# Editing a minibinder against LSm5

A lone tryptophan sits on a strand of the U6 snRNA-associated Sm-like protein LSm5 from Asteraceae, in a site where nonpolar side chains are bordered by loops and a few charges. A 92-residue minibinder was edited against this site.

Target sequence: MAHNPSQLLPSELIDRCIGSKIWVIMKGDKELVGTLKGFDVYVNMVLEDVTEYEITPEGRRITKLDQILLNGNNIAILVPGGSPDPE

Starting binder sequence: SFEKALEEFMKKYKFKINENGEVIYQGEDLPAAIVIQLRKIVKFADTKEELEEKIKILERILKRLKKRGDKKLYEIYKAFKEIYKEKLKELQ

Predicted structure:
């Protein structure tokens, strides 16, 4: 059955957003930068080529991850592009 | 108020809420993270503590955006902070 093209569904929004670099601030003291590969209506997100930044008493710890699934409830703030300032 | 601050943002940046309560972006040039961030503001029921944490995080983000000179993102994230502050006031 034909779909009404003037109204976008949430999954169609995901298709438009795939591939953008995103800076994610998690609840707590972790931040991530990665390439957005998908998200759902609950803002669960898949990121690729991820760099994880964690603030420790010794300074900022940097970890590389190939892919990560983020729970929307654990995400505090999303920001386009850019990594945190280098430490 | 939260509703007024949200409505002003949505008019300025070409968002609407459809009959199912979903945030719809009607423009073409905003990054995905901003669209998704507004969906979080509208969809998630935040506790007082969560709103306070998000506001503190936004203050840090605003300092970084100002340092980088990204005026457009600064204005958008300043508006997000204002919206969360209004949401917090309505829980108190």
């Amino acid at each position: 059955m034909a779909h009404n093209p003037s109204q976008l569904l949430p999954s169609e929004l995901i298709d438009r957003c795939i591939g953008s670099k995103i800076w994610v601030i998690m609840k707590g003291d972790k931040e991530l930068v990665g390439t957005l590969k998908g998200f759902d209506v609950y803002v669960n997100m898949v990121l690729e080529d991820v760099t994880e930044y964690e603030i420790t008493p010794e300074g900022r710890r940097i970890t590389k991850l190939d892919q990560i699934l983020l729970n929307g409830n654990n995400i505090a703030i999303l920001v386009p592009g850019g990594s945190p300032d280098p430490e | 108020s939260f509703e007024k601050a949200l409505e002003e943002f949505m008019k300025k940046y070409k968002f609407k809420i459809n009959e199912n309560g979903e945030v719809i972006y009607q423009g073409e040039d905003l990054p995905a993270a901003i669209v998704i961030q507004l969906r979080k503001i509208v969809k998630f029921a935040d506790t007082k503590e969560e709103l306070e944490e998000k506001i503190k995080i936004l203050e840090r983000i605003l300092k970084r955006l100002k340092k980088r000179g990204d005026k457009k993102l600064y204005e958008i994230y300043k508006a997000f902070k204002e919206i969360y502050k209004e949401k917090l006031k309505e829980l108190q």

All structures and outcomes here came from computation, and none was measured in an experiment. Each design was made from, and compared with, the best one so far, called the template. Edited residues always belong to the binder, and target residues are marked as such.

## Glu50→Arg and Ile57→Met

In the binder's third helix, Glu50 formed a salt bridge with target Lys27, and Ile57 lay against target Ile25 and Ile77. With both edits logged, predicted affinity worsened.

Met57 kept those partners and added target Ala76, while Arg50 put a positive charge beside the lysine. Trading attraction for repulsion was the likelier cause.

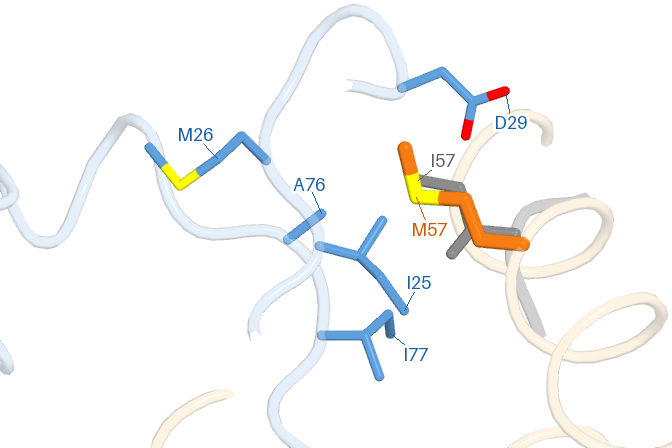
Ile57→Met, with the old side chain in gray, the new one in orange, and target residues including Ile25, Ala76 and Ile77 in blue. Throughout, dashed lines are the polar contacts of just the one model drawn; only those that persist from model to model count as bonds in the text.

## Pro31→Leu and Glu53→Arg

Pro31, in a loop, rested on target Pro80. Glu53 touched target Lys27 and hydrogen-bonded to the backbone of target Gly28. The prediction was that these edits weakened binding greatly.

Both new residues kept those contacts, but binder Ala33, Ile34 and Phe44 each lost one. The proline may have held the loop in shape, or arginine may have been unwelcome near the lysine.

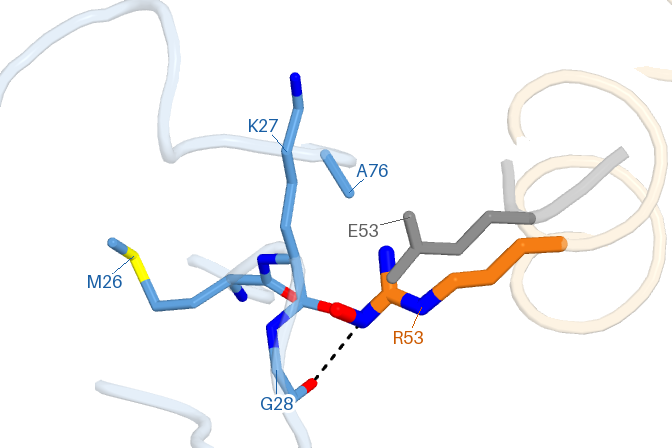
Glu53→Arg beside target Met26, Lys27 and Gly28.

## Ala33→Tyr and Phe44→Thr

Ala33, in the second helix, nestled among target Ile22, Leu78, Val79 and Pro80. Loop residue Phe44 covered target Tyr42, Val43, Gly72 and Asn73. After the edits, the binder showed a large loss in predicted affinity relative to the template.

Tyr33 hydrogen-bonded to target Ser20 but gave up target Leu78 and Val79, and Thr44 made no lasting contact. One side chain was probably too large and the other too short.

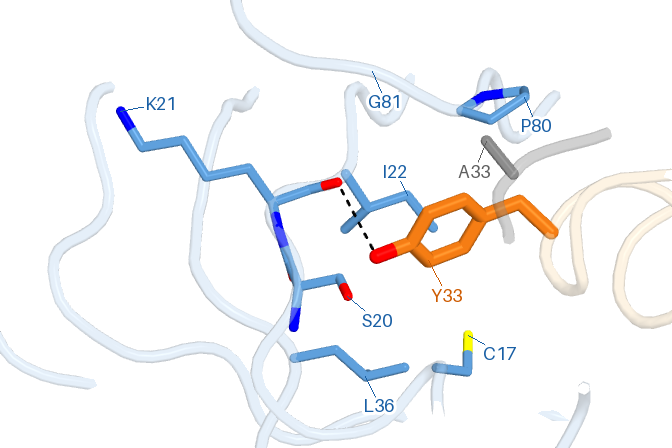
Ala33→Tyr among target Cys17, Ser20, Ile22 and Pro80.

## Ala33→Asp and Phe44→Thr

Aspartate replaced the alanine facing target Ile22 and Leu78 through Pro80, while threonine again replaced the ring beside target Tyr42. The pair left the design a much weaker binder in the model.

Asp33 reached only target Ile22 and Pro80, and Thr44 again had no stable partner. Burying a charge among nonpolar groups plausibly added to the cost of losing the ring.

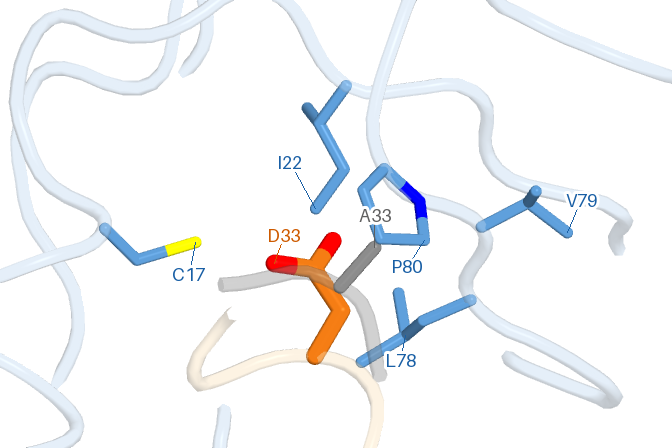
Ala33→Asp with target Ile22, Leu78, Val79 and Pro80.

## Ala33→Lys and Tyr77→Phe

Ala33 and the fourth helix's Tyr77 both touched target Leu78, Val79 and Pro80, and the tyrosine also hydrogen-bonded to that leucine's backbone. According to the structural model, the edits sharply decreased binding.

Phe77 kept the packing but had no hydroxyl for the bond. Lys33 bonded to target Ser20 and the backbone of target Lys21, leaving target Leu78 and Val79. Either loss could have been responsible.

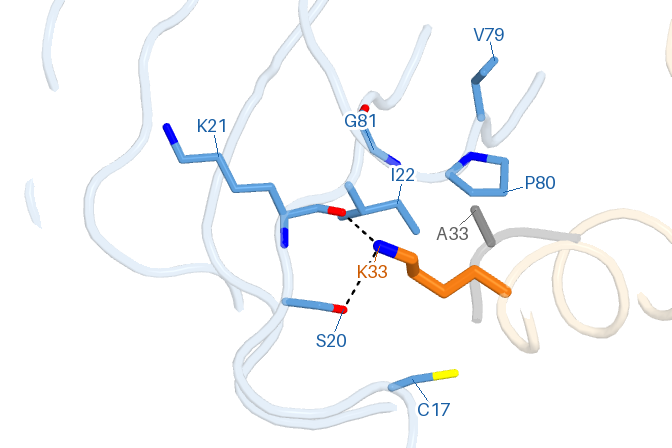
Ala33→Lys near target Ser20, Lys21, Ile22 and Pro80.

## Gln37→Arg and Leu58→Phe

Gln37 and Leu58 both leaned on target Ile77, and Gln37 hydrogen-bonded to the backbone of target Leu78. Under these edits, computed affinity moved steeply downward.

The binder could not be placed reliably on the target, so no contacts explained the result. Two larger side chains may have crowded the middle of the interface.

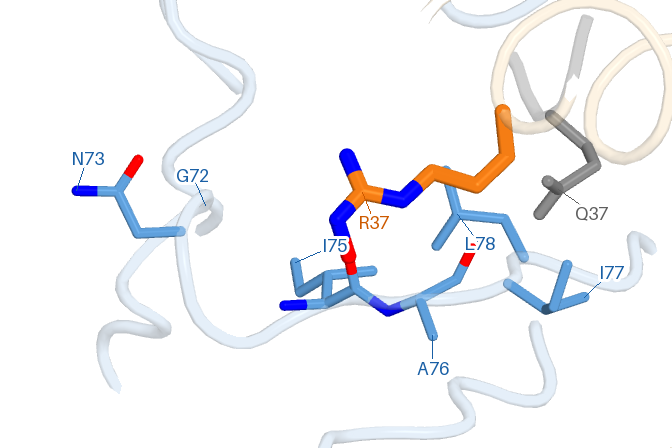
Gln37→Arg with target Ala76, Ile77 and Leu78.

## Ala33→Glu and Lys54→Trp

Ala33 sat between target Ile22 and Pro80, while Lys54 lay along target Ala76 and Ile77. The predicted affinity logged for this pair was far worse.

Glu33 kept all the alanine's partners but brought a charge among them, probably at a cost. Trp54 exchanged target Ile77 for target Lys27, and binder Lys40 and Glu53 each lost a bond to the target backbone, suggesting a disturbed fit.

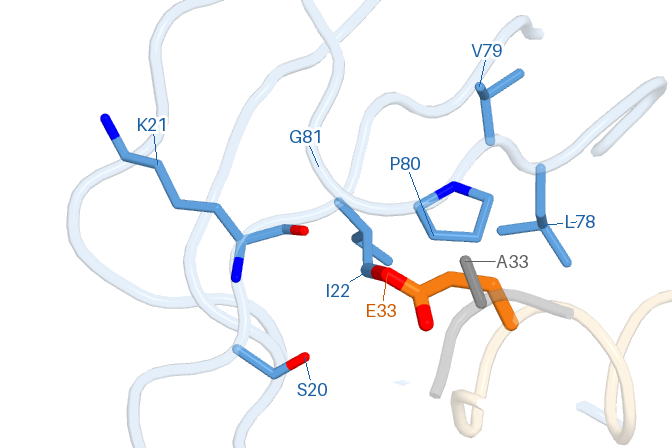
Ala33→Glu among target Ile22, Leu78, Val79 and Pro80.

## Ala33→Asp and Lys43→Phe

Ala33 occupied its nonpolar patch around target Leu78, and Lys43 touched target Tyr42. The expectation from the model was that these edits weakened binding.

Asp33 again lost target Leu78 and Val79, and Phe43 found no lasting partner. The decline was smaller than when the same aspartate accompanied Phe44→Thr, hinting that the ring at binder position 44 mattered.

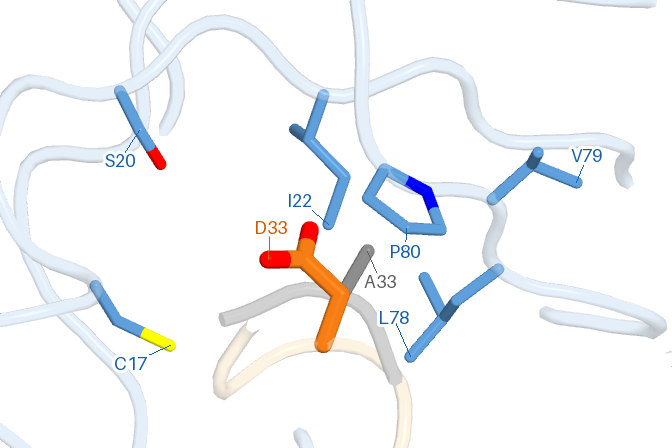
Ala33→Asp near target Cys17, Ile22, Leu78 and Pro80.

## Ile24→Val and Glu53→Gln

Ile24 only grazed target Leu8, and Glu53 met target Lys27 and the backbone of target Gly28. After the edits, predicted affinity was roughly at parity with the template, which was retained.

Val24 remained marginal. Gln53 still touched target Lys27 and now bonded to its backbone, so the negative charge here seemed dispensable.

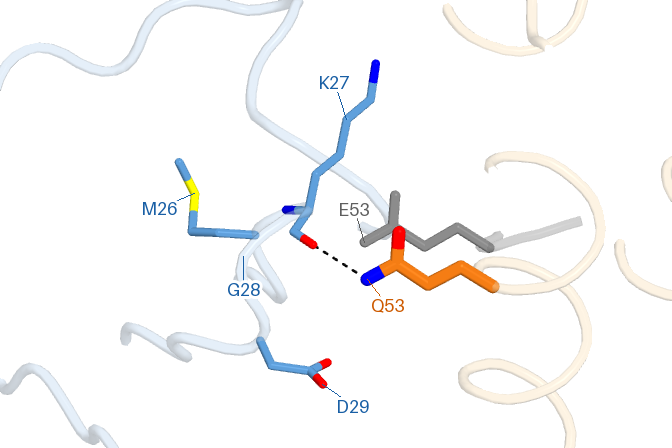
Glu53→Gln beside target Lys27 and Gly28.

## Gln37→His and Glu53→Asn

Gln37 and Glu53 hydrogen-bonded to the target backbone at Leu78 and Gly28, respectively. Replacing them left an about equally good binder by prediction, and the template stayed.

His37 packed against target Ile77 and Leu78, while Asn53 scarcely reached target Lys27. Both bonds were gone, so neither appeared essential, although the histidine's packing may have compensated.

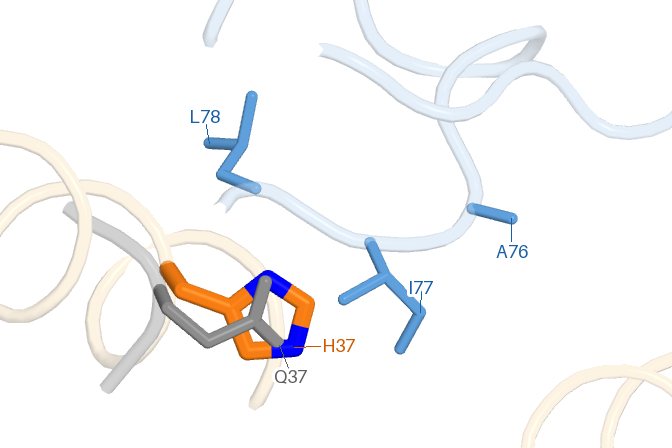
Gln37→His against target Ala76, Ile77 and Leu78.

## Ile36→Leu and Lys40→Leu

In the second helix, Ile36 touched target Phe39, Val43 and Leu78. Lys40 lay on target Val43 and Ile75 and bonded to the target backbone at Gly72 and Ile75. According to the structural model, the edits increased binding, and this design became the template.

Leu36 added target Met45, and Leu40 gave up the hydrogen bonds but gained target Leu78. Elsewhere, binder Asp46 formed a salt bridge with target Lys27, while binder Arg64 lost one with target Glu31. Fuller cover of a nonpolar patch was the likely benefit, though neither leucine was tested alone.

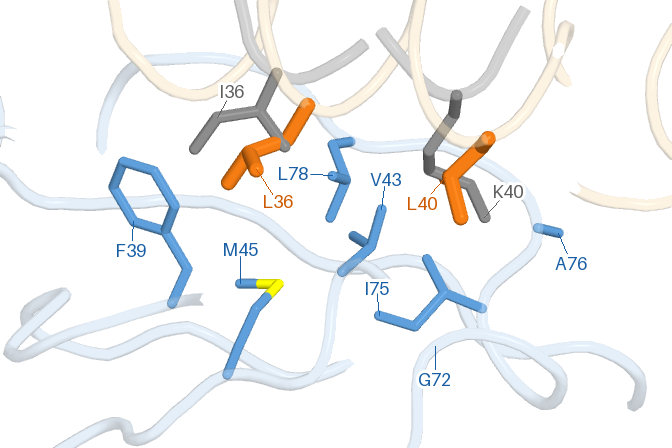
Lys40→Leu and Ile36→Leu with target Phe39, Val43, Met45, Ile75 and Leu78.

## Leu30→Met and Leu36→Tyr

Leu30 brushed target Cys17, and Leu36 contacted target Phe39, Val43, Met45 and Leu78. Under these edits, modelled affinity moved downward.

Met30 made no consistent contact, and Tyr36 kept the leucine's partners, so the contacts explained little. A bulky ring with a hydroxyl may have suited the patch less well.

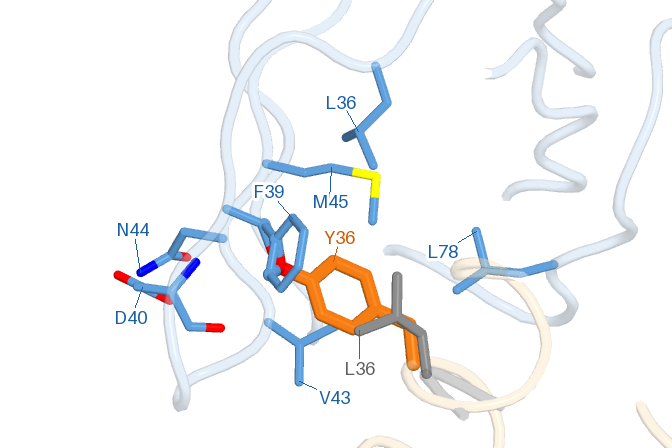
Leu36→Tyr among target Phe39, Val43, Met45 and Leu78.

## Glu22→Val and Arg60→His

Glu22 lightly touched target Val41, and Arg60 formed a salt bridge with target Glu31. With these edits logged, predicted affinity was roughly maintained, and neither was kept.

Val22 settled against target Val41, while His60 lost touch with the target. The new packing may have offset the missing bridge, or both may have mattered little.

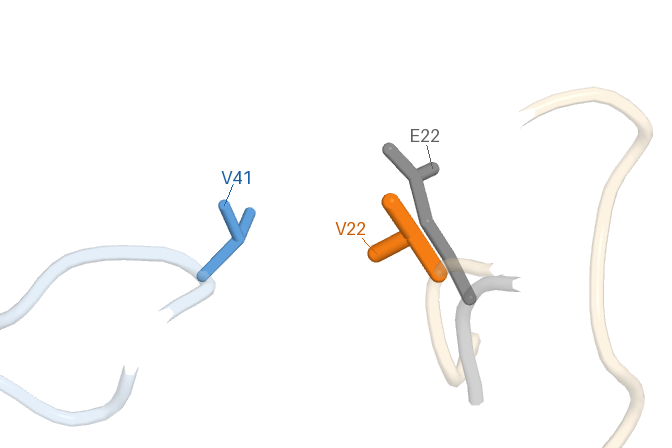
Glu22→Val beside target Val41.

## Ile57→Tyr and Ile61→Trp

Both isoleucines lay on target Ile25 and Ile77, and Ile61 also reached target Trp23 and Val79. The prediction was that the edits left binding essentially unchanged, so the template stood.

Tyr57 added hydrogen bonds to target Asp29, whereas Trp61 kept only target Trp23 and Val79. This face apparently had room for large rings, with gains and losses perhaps cancelling.

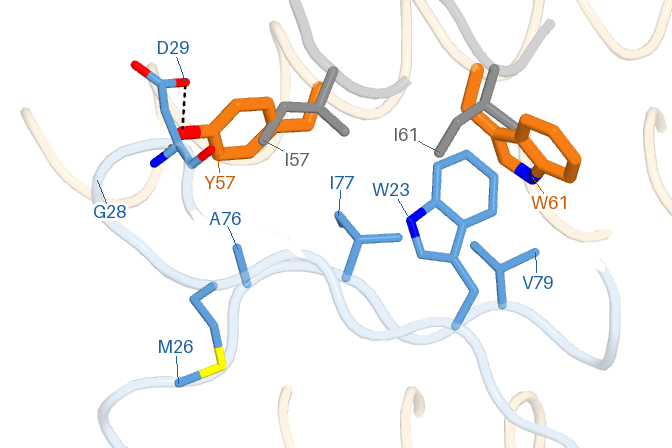
Ile57→Tyr and Ile61→Trp with target Trp23, Asp29, Ile77 and Val79.

## Phe44→Tyr and Ala45→Lys

In the template, Phe44 rested on target Gly72 and Asn73, and Ala45 had no regular partner. After the edits, the binder showed a gain in predicted affinity, and both were carried forward.

Tyr44 kept that packing, added target Tyr42, and hydrogen-bonded to the target backbone at Tyr42 and Asn73. Lys45 stayed unengaged. The contacts pointed to the new hydroxyl, although an indirect effect of the lysine could not be excluded.

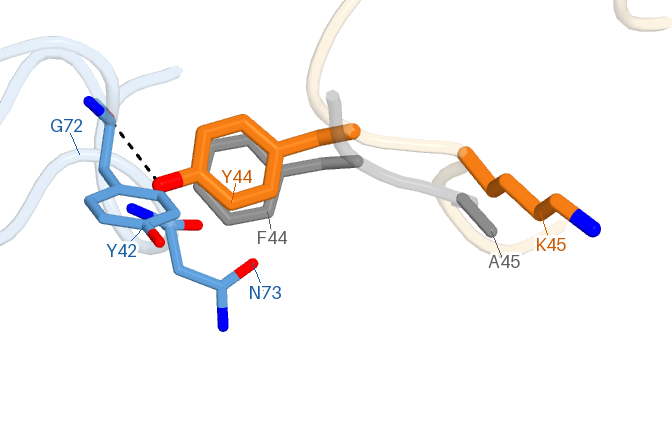
Phe44→Tyr and Ala45→Lys with target Tyr42, Gly72 and Asn73.

## Leu36→Asn and Leu58→Ile

Leu36 now touched target Phe39, Val43 and Leu78, and Leu58 touched target Ile77. The edits left a binder of about equal computed strength and were not adopted.

Asn36 traded target Leu78 for target Met45, and Ile58 kept its partner. Since polar asparagine was tolerated where tyrosine had accompanied a decline, size may have mattered more than polarity at binder position 36.

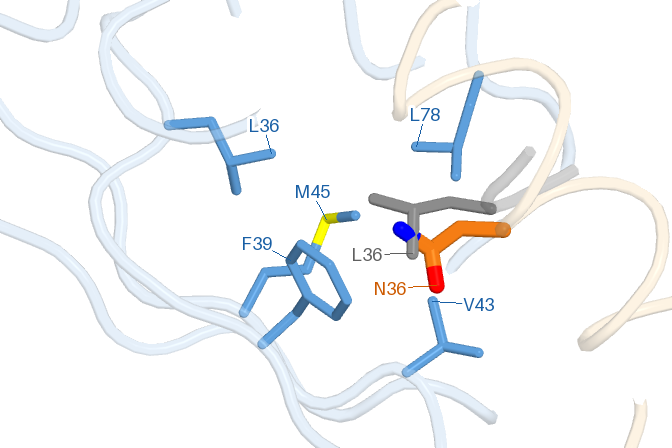
Leu36→Asn among target Phe39, Val43, Met45 and Leu78.

## Arg39→Lys and Glu53→Met

Arg39 skimmed target Leu13, Phe39, Asp40 and Val43, and Glu53 bonded to the backbone of target Gly28. According to the structural model, the edits increased binding, making this design the template.

Lys39 remained peripheral. Met53 lacked the bond but lay against target Lys27, while binder Leu36 and Ile61 regained target Met45 and Trp23, respectively. Methionine may have suited the lysine's hydrocarbon stem, but binder Tyr44 and Ile61 each lost a contact too, and the cause remained uncertain.

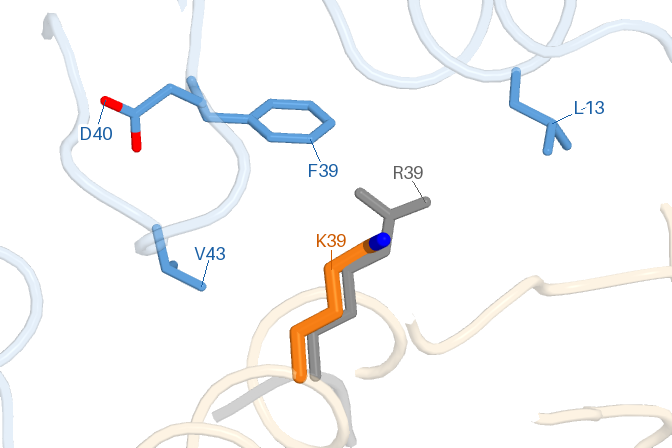
Arg39→Lys near target Leu13, Phe39, Asp40 and Val43.

## Leu40→Ala and Tyr77→Leu

Leu40 covered target Val43, Gly72, Ile75 and Leu78. Tyr77 touched target Val79 and Pro80 and bonded to the backbone of target Leu78. Under these edits, predicted affinity fell.

Ala40 hardly reached target Val43, and Leu77 had no stable contact. Both shorter side chains probably left gaps, though their separate costs were unknown.

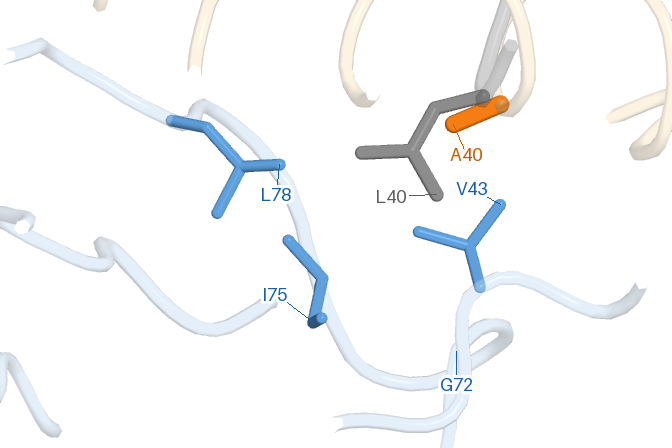
Leu40→Ala with target Val43, Gly72, Ile75 and Leu78.

## The final design and what the target favored

The best design carried Ile36→Leu, Arg39→Lys, Lys40→Leu, Phe44→Tyr, Ala45→Lys and Glu53→Met. It was predicted to bind far better than the starting binder, and its interface was modelled with confidence.

Final binder sequence: SFEKALEEFMKKYKFKINENGEVIYQGEDLPAAIVLQLKLIVKYKDTKEELEMKIKILERILKRLKKRGDKKLYEIYKAFKEIYKEKLKELQ

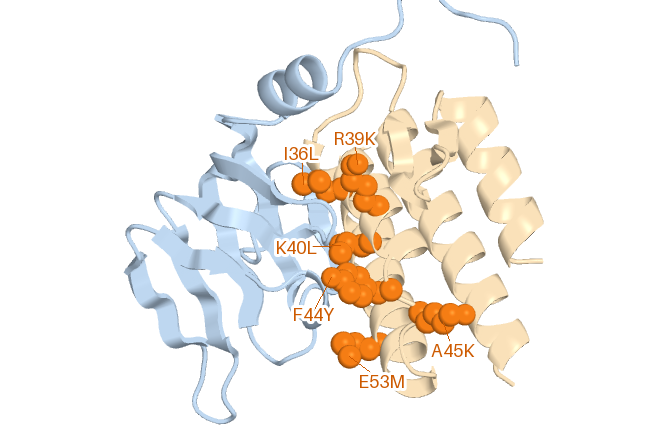
The whole final complex, with the target in pale blue, the binder in pale orange, and side chains that differ from the start as orange spheres.

Because edits came in pairs, preferences at single positions remained inferences. The predictions favored close nonpolar packing on and around the target strand from Ala76 to Pro80. On the binder, that meant a tiny alanine at 33, a medium-sized side chain at 36, leucine at 40, and largely hydrophobic residues at 57, 58 and 61. Tyrosines at binder positions 44 and 77 combined ring packing with hydrogen bonds to the target backbone. Near target Lys27, the favored arrangement was an acid at binder position 50 and methionine at 53.

The predictions argued against large or charged residues at binder position 33, tyrosine at 36, arginine near target Lys27, and arginine at 37 combined with phenylalanine at 58. They also disfavored designs that replaced binder Pro31, trimmed Leu40 to alanine, or removed the ring at 44 or the hydroxyl at 77.